The binder covers a mostly helical surface of a DNA alkylation repair enzyme from a Bacteroidales bacterium, where acidic and basic side chains lie among aromatic residues and leucines. All structures and binding outcomes described here are computational predictions, not measurements.

Target sequence: MTNWAVCDTFCNHTMGAFLKSYPDYISRLYDWCSSPNKWIRRASAVSLIVPAREGLFLEESFKIAGLLLEDKEDLVQKGYGWLLKVSSHSHQEEVFNFVMERRGKMPRTALRYAIEKMPRELRSKAMEKIQ

Starting antibody Fv: VH: DVQLQESGPGLVKPSQSLSLTCTVTGYSKTSSRNWNWIRQFPGNKLEWMGYIESKGLTLYNPSLKSRISITRDTSKNQFFLQLNSVTTEDTATYYCAITYFRKAYWGQGTLVTVSA VL: DIVLTQSPTIMSVSPGEKVTLTCSASSSIKTLFVYWYQQKPGSSPKVWIYSASNLASGVPARFSGSGSGTSYSLTISSMEAEDAASYFCLQDQSAPRTFGGGTKLELK

The predicted pose of the binder on its target:
């Protein structure tokens, strides 16, 4: 298996279903956030996408994003940015507040992903330069 | 100014069920947070009992898993604790709390004594 | 379960003394998930320090937190009367969330 799009889809659905049934195991994802392997760090965020789309595990999603916040790898930034975007479908205000508190340290790539589906006024506020 | 208030019987007999209500006021967006029950035993020790989140998913302390139920009535901004088959070792001050990442809002607590 | 151990159970300290409270964990915890709570008699616990080292709003600057892995501490640079309270560490990394047994800090 060498196609990351296929791996993301498989891990997303399989891990998502497992974690909904056994939420105790979400803490294992926190260990993945420290992996030297950038694909494993990305997987820590992507594993929550399916439950997050259903509005589940917001606090755990914020914990993952917090651990990955300053990750230098583009694919990791996109991974947790995608998780925050999906979470904003059910929890727009909470995700906006999360972003606003952390935008001084959050990479622009992740920030743009997280706010992509928000109304223009919220996106503009999140993108303002920090004085 | 979020406020939480626990209510329910202060005295429960052994083998019966303990039932408490937490009423939340001053908080308009409660559906996105974890709604917890925590208890503090005589001797000061704190124990997290479990939570319910906005979609009704619960997570319980394994030590209580067979006896605990947490439920929510979002229309009334209330959530509930039921602890079955209590013993005198369940005597404690019971707190409800809403937690969000770095913050927590706690009720003032209610003492429940389990005694014959 | 991650067990948090705080000792001593009670500590008496004179005004102006430096205080260090300790919290040992049975397994490694990321600092993001370590909290300290302060509780005064008759009141519910309040978040005092979050993410191991960040002061909650309104907490005096004489407080600080530090640590990593399995060892965490809360320090008061100079003890004041209003600091007398019980202090609990908490981990929020693994379910169940667990508290330390607490240290009651008294003014001598």
């Amino acid at each position: 298996m060498t196609n990351w799009a296929v791996c993301d889809t498989f891990c997303n659905h399989t891990m998502g279903a497992f974690l909904k049934s056994y939420p105790d195991y979400i803490s294992r994802l926190y260990d993945w956030c420290s992996s030297p392997n950038k694909w494993i760090r990305r997987a820590s965020a992507v594993s929550l996408i399916v439950p997050a789309r259903e509005g589940l595990f917001l606090e755990e999603s914020f914990k993952i994003a917090g651990l990955l916040l300053e990750d230098k790898e583009d694919l990791v930034q996109k991974g947790y940015g995608w998780l925050l975007k999906v979470s904003s479908h059910s929890h727009q205000e909470e995700v906006f507040n999360f972003v606003m508190e952390r935008r001084g340290k959050m990479p622009r790539t992740a920030l743009r992903y997280a706010i992509e589906k928000m109304p223009r006024e919220l996106r503009s506020k999140a993108m303002e330069k920090i004085q | 100014d979020v406020q939480l208030q626990e209510s329910g019987p202060g005295l429960v007999k052994p083998s019966q069920s303990l039932s408490l209500t937490c009423t939340v006021t001053g908080y308009s967006k409660t559906s996105s947070r974890n709604w917890n029950w925590i208890r503090q035993f005589p001797g000061n020790k704190l124990e997290w009992m479990g939570y319910i989140e906005s979609k009704g998913l619960t997570l319980y302390n394994p030590s209580l898993k067979s006896r605990i139920s947490i439920t929510r009535d979002t229309s009334k901004n209330q959530f509930f604790l039921q602890l079955n088959s209590v013993t005198t070792e369940d005597t404690a001050t019971y707190y409800c709390a809403i937690t969000y990442f770095r913050k927590a809002y706690w009720g003032q607590g209610t003492l429940v004594t389990v005694s014959a | 379960d991650i067990v948090l151990t705080q000792s001593p159970t009670i500590m008496s300290v004179s005004p102006g003394e430096k205080v260090t409270l300790t919290c040992s964990a049975s397994s490694s915890i990321k600092t993001l998930f370590v909290y300290w709570y302060q509780q005064k008699p008759g009141s519910s616990p309040k978040v005092w320090i979050y993410s191991a080292s960040n002061l909650a709003s309104g907490v005096p600057a004489r407080f600080s937190g530090s640590g990593s892995g399995t060892s965490y501490s809360l320090t008061i640079s100079s003890m004041e009367a209003e600091d007398a309270a019980s202090y609990f560490c908490l981990q929020d990394q693994s379910a169940p969330r667990t508290f330390g047994g607490g240290t009651k800090l008294e003014l001598k």

Binder residues are marked HC (heavy chain) or LC (light chain), and unmarked residues belong to the target. Numbering runs sequentially along each chain, not by an antibody scheme. Each variant is made from, and compared with, the best design so far, called the reference.

The variant with LC K to M at position 30 and LC Q to L at position 93 is predicted to bind far less avidly than the starting design. LC K30 lies against Y30 and L67 and hydrogen-bonds to S34, while LC Q93 only grazes S27 and Y30. Methionine lacks the amine for that bond, but the variant cannot be placed reliably on the target, and neither edit can be blamed alone.

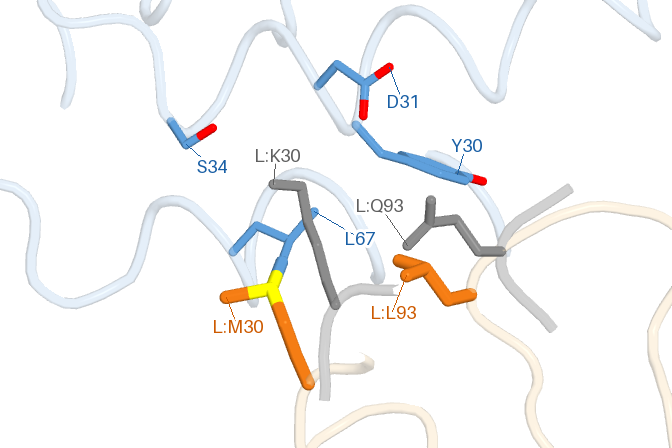
LC K to M at position 30 and Q to L at position 93 near Y30, S34 and L67, with old side chains gray, new ones orange and target residues blue. Throughout, dashed lines are the polar contacts of just the one model drawn; the text goes by what most predictions agree on, which may be fewer bonds.

Incorporating HC E to Q at position 53 and HC R to E at position 102 is predicted to boost affinity. HC E53 only brushes L56, whereas the glutamine rests on F57 and hydrogen-bonds to its backbone. HC R102 sits close to the target's own R102, and glutamate turns this like-charge pairing into a salt bridge, although it also approaches E101. Either edit could supply the gain, and both enter the reference.

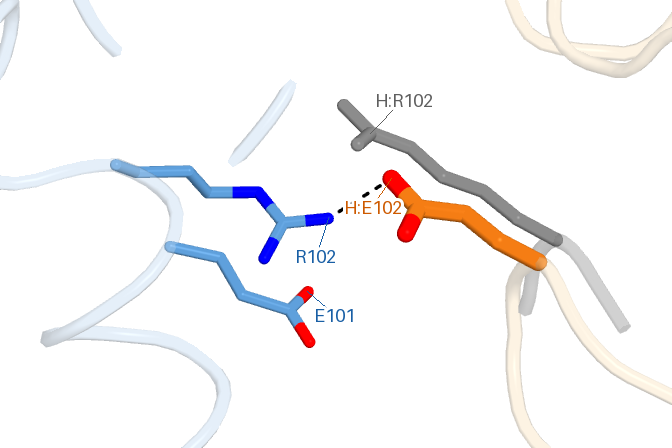
HC R to E at position 102, with target E101 and R102.

With LC D to E at position 92, predicted binding holds steady, and the reference is unchanged. The aspartate forms a salt bridge and a backbone hydrogen bond with K63. The longer glutamate loses both and stays near E59, which suggests that these particular bonds are dispensable when the charge remains.

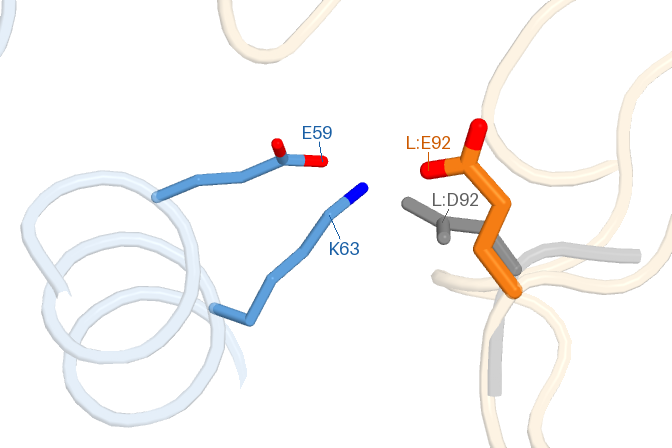
LC D to E at position 92, with target E59 and K63.

LC D to A at position 92 is expected to make the Fv a looser binder than the reference. Alanine removes the like charge near E59 but retains only marginal contact with K63. Since glutamate is tolerated, negative charge near K63 seems to be the useful property. The aspartate stays.

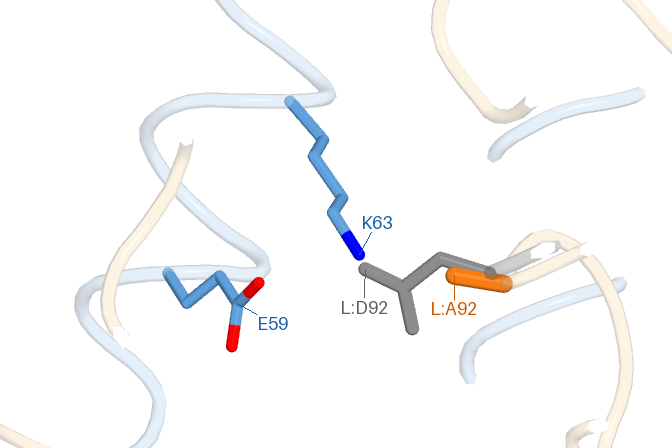
LC D to A at position 92, with target E59 and K63.

The variant with HC F to D at position 101 is predicted to bind far more avidly, and becomes the reference. The phenylalanine, in the third HC binding loop, lies against F62, K63, F98 and R102. Aspartate exchanges that packing for salt bridges to K63 and R102, so this partly aromatic site appears to prefer a partner for its positive charges. Elsewhere, LC Y35 gains a hydrogen bond to K63, HC R33 moves its salt bridge from E94 to E59, and HC N34 loses its bond to E59.

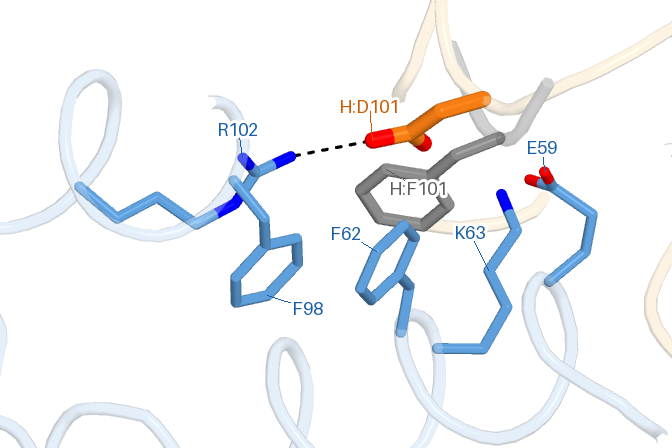
HC F to D at position 101, with target F62, K63, F98 and R102.

Incorporating LC F to Y at position 33 is expected to reduce affinity sharply, and the edit is dropped. The phenylalanine nestles against Y30, K63 and L67, while the variant yields no dependable model of the complex. The added hydroxyl may be crowded, or buried without a polar partner.

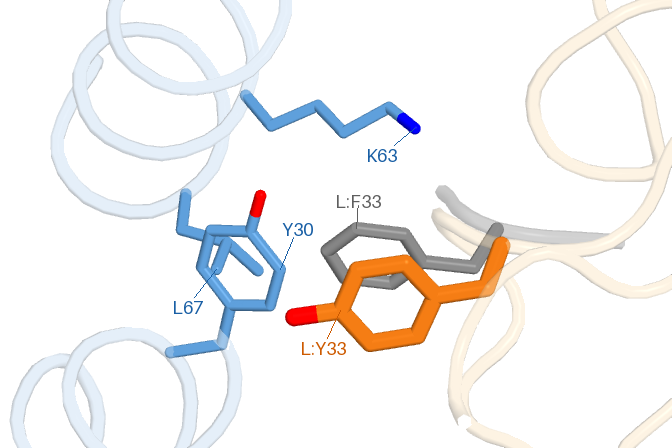
LC F to Y at position 33, with target Y30, K63 and L67.

With HC Q to K at position 53, modelled binding deteriorates greatly. Lysine forms a salt bridge with E60 but gives up the packing and backbone hydrogen bond at F57, and neighboring HC S54 loses its bond to the G55 backbone. A close fit to this target loop seems worth more than the new charge pair, and glutamine is retained.

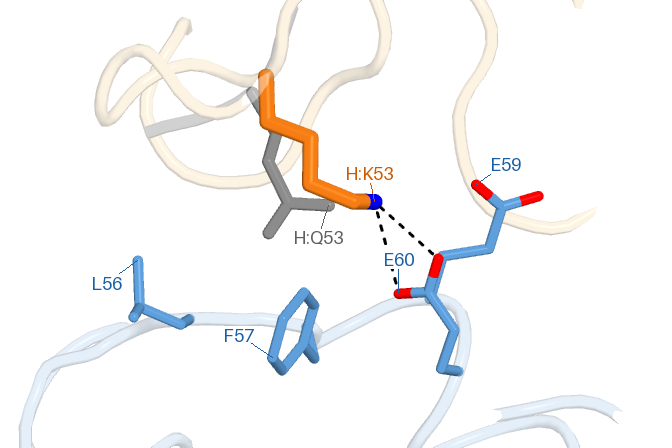
HC Q to K at position 53, with target L56, F57, E59 and E60.

HC S to Y at position 32 is predicted to give a looser binder and is not kept. Both residues touch H91, but only serine hydrogen-bonds to E94. The much larger tyrosine probably cannot put its hydroxyl in the same place.

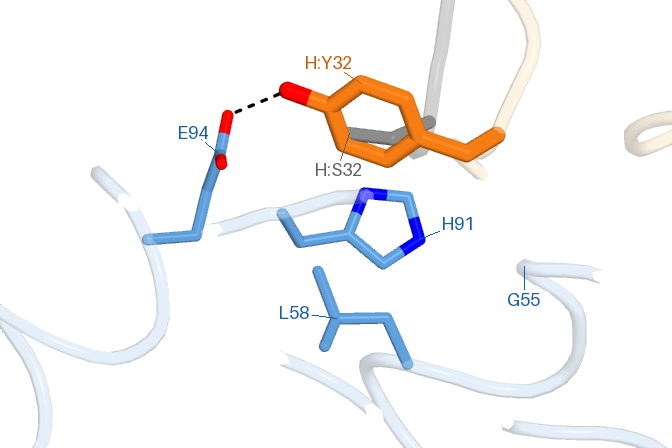
HC S to Y at position 32, with target H91 and E94.

The variant with LC K to Y at position 30 is expected to bind less avidly than the reference. Tyrosine hydrogen-bonds to D31 but loses the lysine's contacts with target Y30, S34 and L67. Lysine, which stays, may suit this site because its flexible hydrocarbon stem can pack while its amine reaches a polar partner.

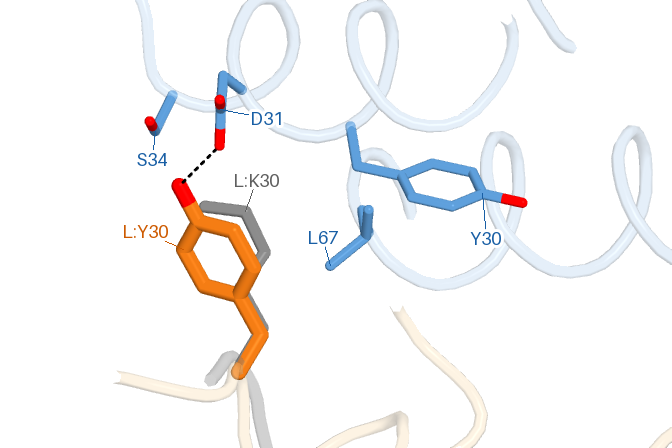
LC K to Y at position 30, with target Y30, D31, S34 and L67.

Incorporating HC R to Y at position 33 is not predicted to alter affinity appreciably, so arginine remains. The arginine lies against E59 and E94 and forms a salt bridge with E59, whereas tyrosine merely skims E94. HC D101 also loses its bridge to K63. New hydrogen bonds from HC S32 to H91 and from HC N34 to E59 may offset these losses.

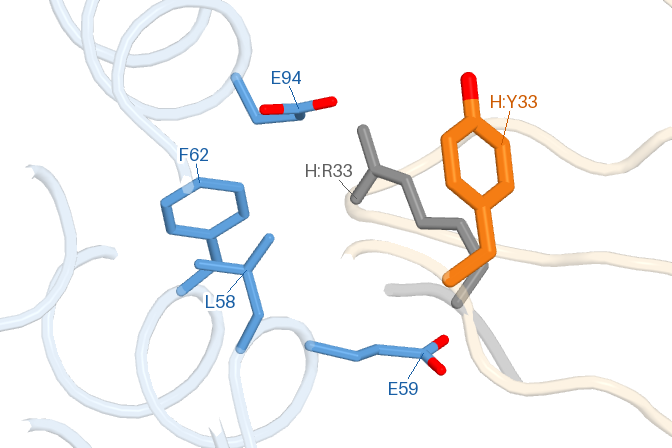
HC R to Y at position 33, with target E59 and E94.

With LC F to I at position 33, computed binding deteriorates, and the reference stands. Isoleucine still meets Y30 and K63 but not L67, and K63 loses its bonds to HC D101 and LC Y35. Together with the tyrosine result, this suggests a site that needs the reach of an aromatic ring without a polar tip.

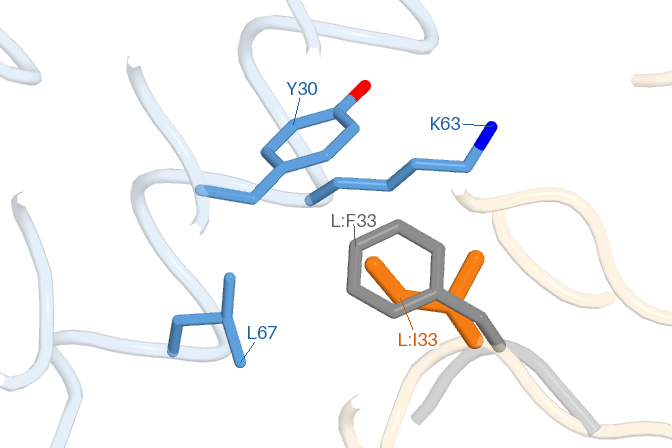
LC F to I at position 33, with target Y30, K63 and L67.

LC S to V at position 94 is expected to make binding neither tighter nor looser, and is not carried forward. Either side chain makes only glancing contact with S27, consistent with a peripheral position that contributes little.

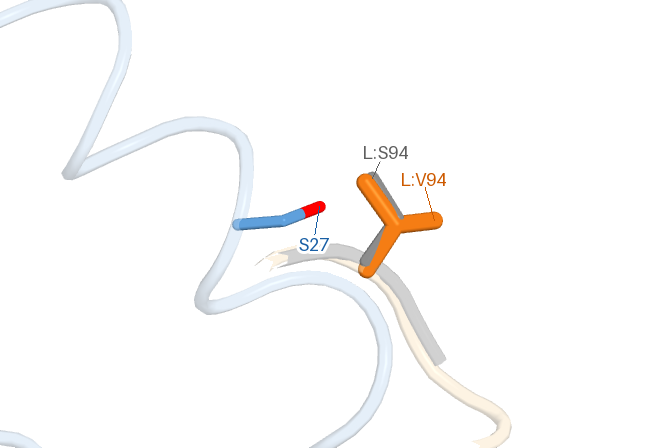
LC S to V at position 94, with target S27.

The variant with LC R to Y at position 97 is predicted to bind more avidly, and becomes the reference. The arginine has no persistent target contact and tyrosine scarcely reaches E60, so direct contacts do not explain the gain. The effect may be indirect: HC S32 shifts its hydrogen bond from E94 to H91, HC R33 returns its salt bridge from E59 to E94, and HC D101 loses its bridge to K63.

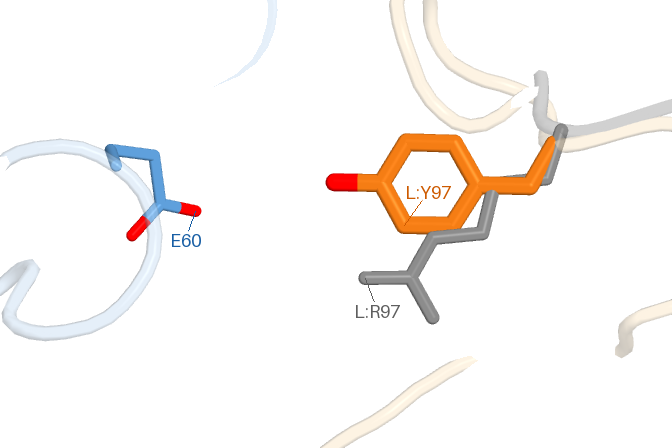
LC R to Y at position 97, with target E60.

Incorporating HC Y to W at position 27 is expected to leave affinity about the same. The tyrosine hydrogen-bonds to E93, while tryptophan makes no lasting contact, so that bond appears to add little. The reference keeps tyrosine.

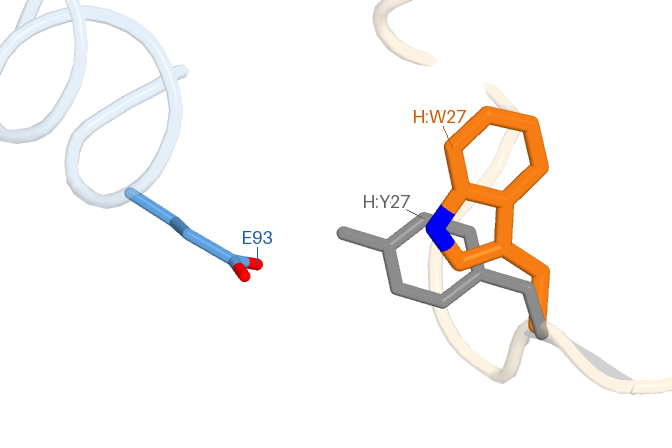
HC Y to W at position 27, with target E93.

With HC R to T at position 33 and HC Q to I at position 53, predicted binding deteriorates greatly, and neither edit is kept. The variant has no reliable bound arrangement, so its contacts are unknown. Threonine cannot reproduce the salt bridge to E94, nor can an isoleucine side chain hydrogen-bond to the F57 backbone. The earlier single edits suggest that HC position 53 is the more sensitive, but this pair does not separate the effects.

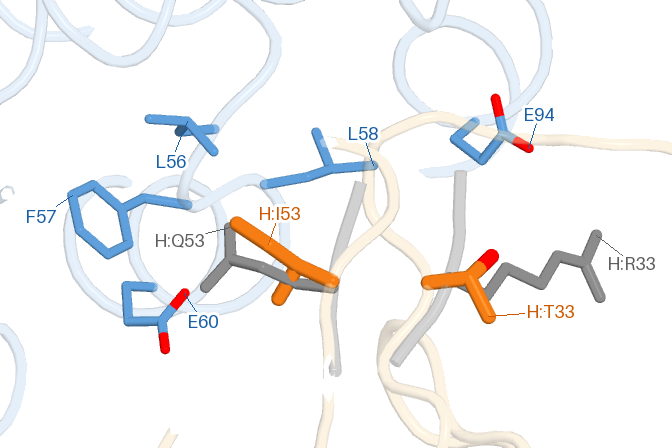
HC R to T at position 33 and Q to I at position 53, overlaid on the reference pose, with target F57, E60 and E94.

Combining HC K to Y at position 55 with LC K to Y at position 30 is predicted to make a far looser binder, and both lysines stay. HC Y55 keeps contact with E54 and G55 but loses L56. LC Y30 this time preserves the contacts with target Y30, S34 and L67 and adds a hydrogen bond to D31. Farther away, HC Y100 leaves F62 and HC D101 approaches the like-charged E59. The local contacts do not account for so large a drop, and it cannot be assigned to either edit alone.

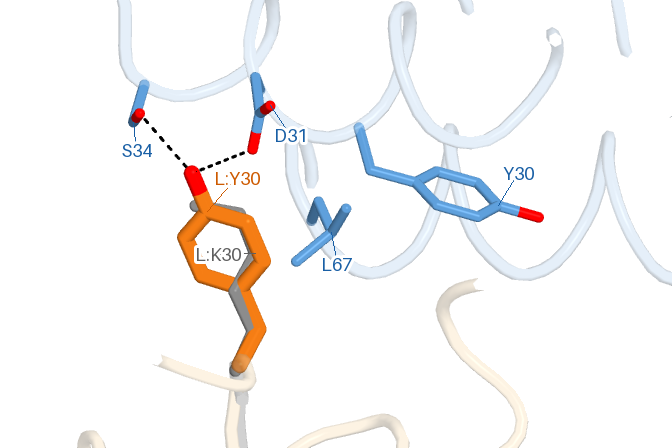
LC K to Y at position 30, with target Y30, D31, S34 and L67.

The variant with HC S to H at position 54 is expected to bind about as well as the reference, and is not adopted. Histidine replaces the serine's hydrogen bond to the G55 backbone with packing against G55 and H91, while HC K55 gains a bond to the E54 backbone. The exchange appears roughly even.

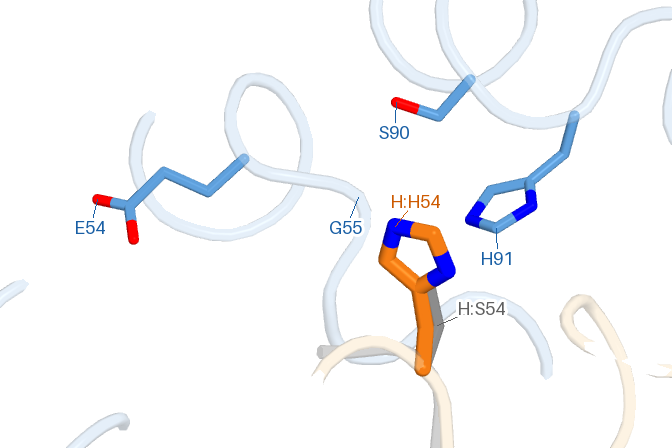
HC S to H at position 54, with target E54, G55 and H91.

The best design overall carries HC E to Q at position 53, HC F to D at position 101, HC R to E at position 102 and LC R to Y at position 97. It is predicted to bind far better than the starting design, and its interface is modelled with confidence.

Final sequence: VH: DVQLQESGPGLVKPSQSLSLTCTVTGYSKTSSRNWNWIRQFPGNKLEWMGYIQSKGLTLYNPSLKSRISITRDTSKNQFFLQLNSVTTEDTATYYCAITYDEKAYWGQGTLVTVSA VL: DIVLTQSPTIMSVSPGEKVTLTCSASSSIKTLFVYWYQQKPGSSPKVWIYSASNLASGVPARFSGSGSGTSYSLTISSMEAEDAASYFCLQDQSAPYTFGGGTKLELK

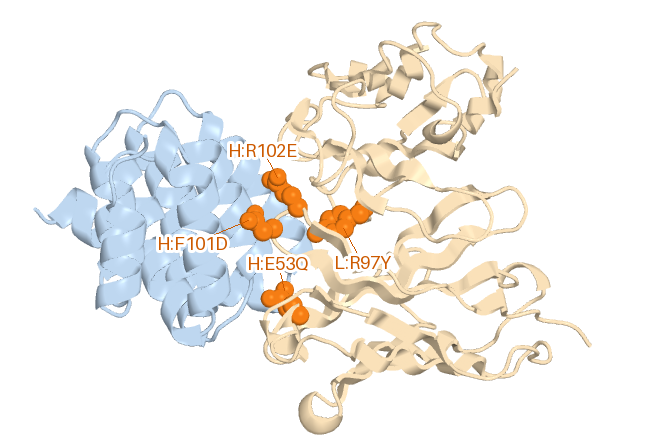
The final complex, with the target pale blue, the binder pale orange and side chains that differ from the start as orange spheres.

Against this target, the predictions favor acidic side chains facing K63 and R102. The clearest case is HC D101, which pairs with R102 in the final design, while LC position 92 accepts either aspartate or glutamate. They also favor glutamine at HC position 53 against F57 and its backbone, and a small hydrogen-bonding residue at HC position 32 beside H91 and E94. The patch around Y30 and L67 is best served, among the residues tried, by LC F33 and LC K30. Tyrosine is preferred to arginine at LC position 97, for reasons the contacts leave unclear.

The predictions disfavor tyrosine at HC position 32 and LC positions 30 and 33, a shorter hydrophobic residue at LC position 33, loss of charge at LC position 92, and lysine at HC position 53, even though it adds a salt bridge. HC positions 27, 33 and 54 and LC position 94 each tolerate the single substitution tried alone, with no expected gain in binding.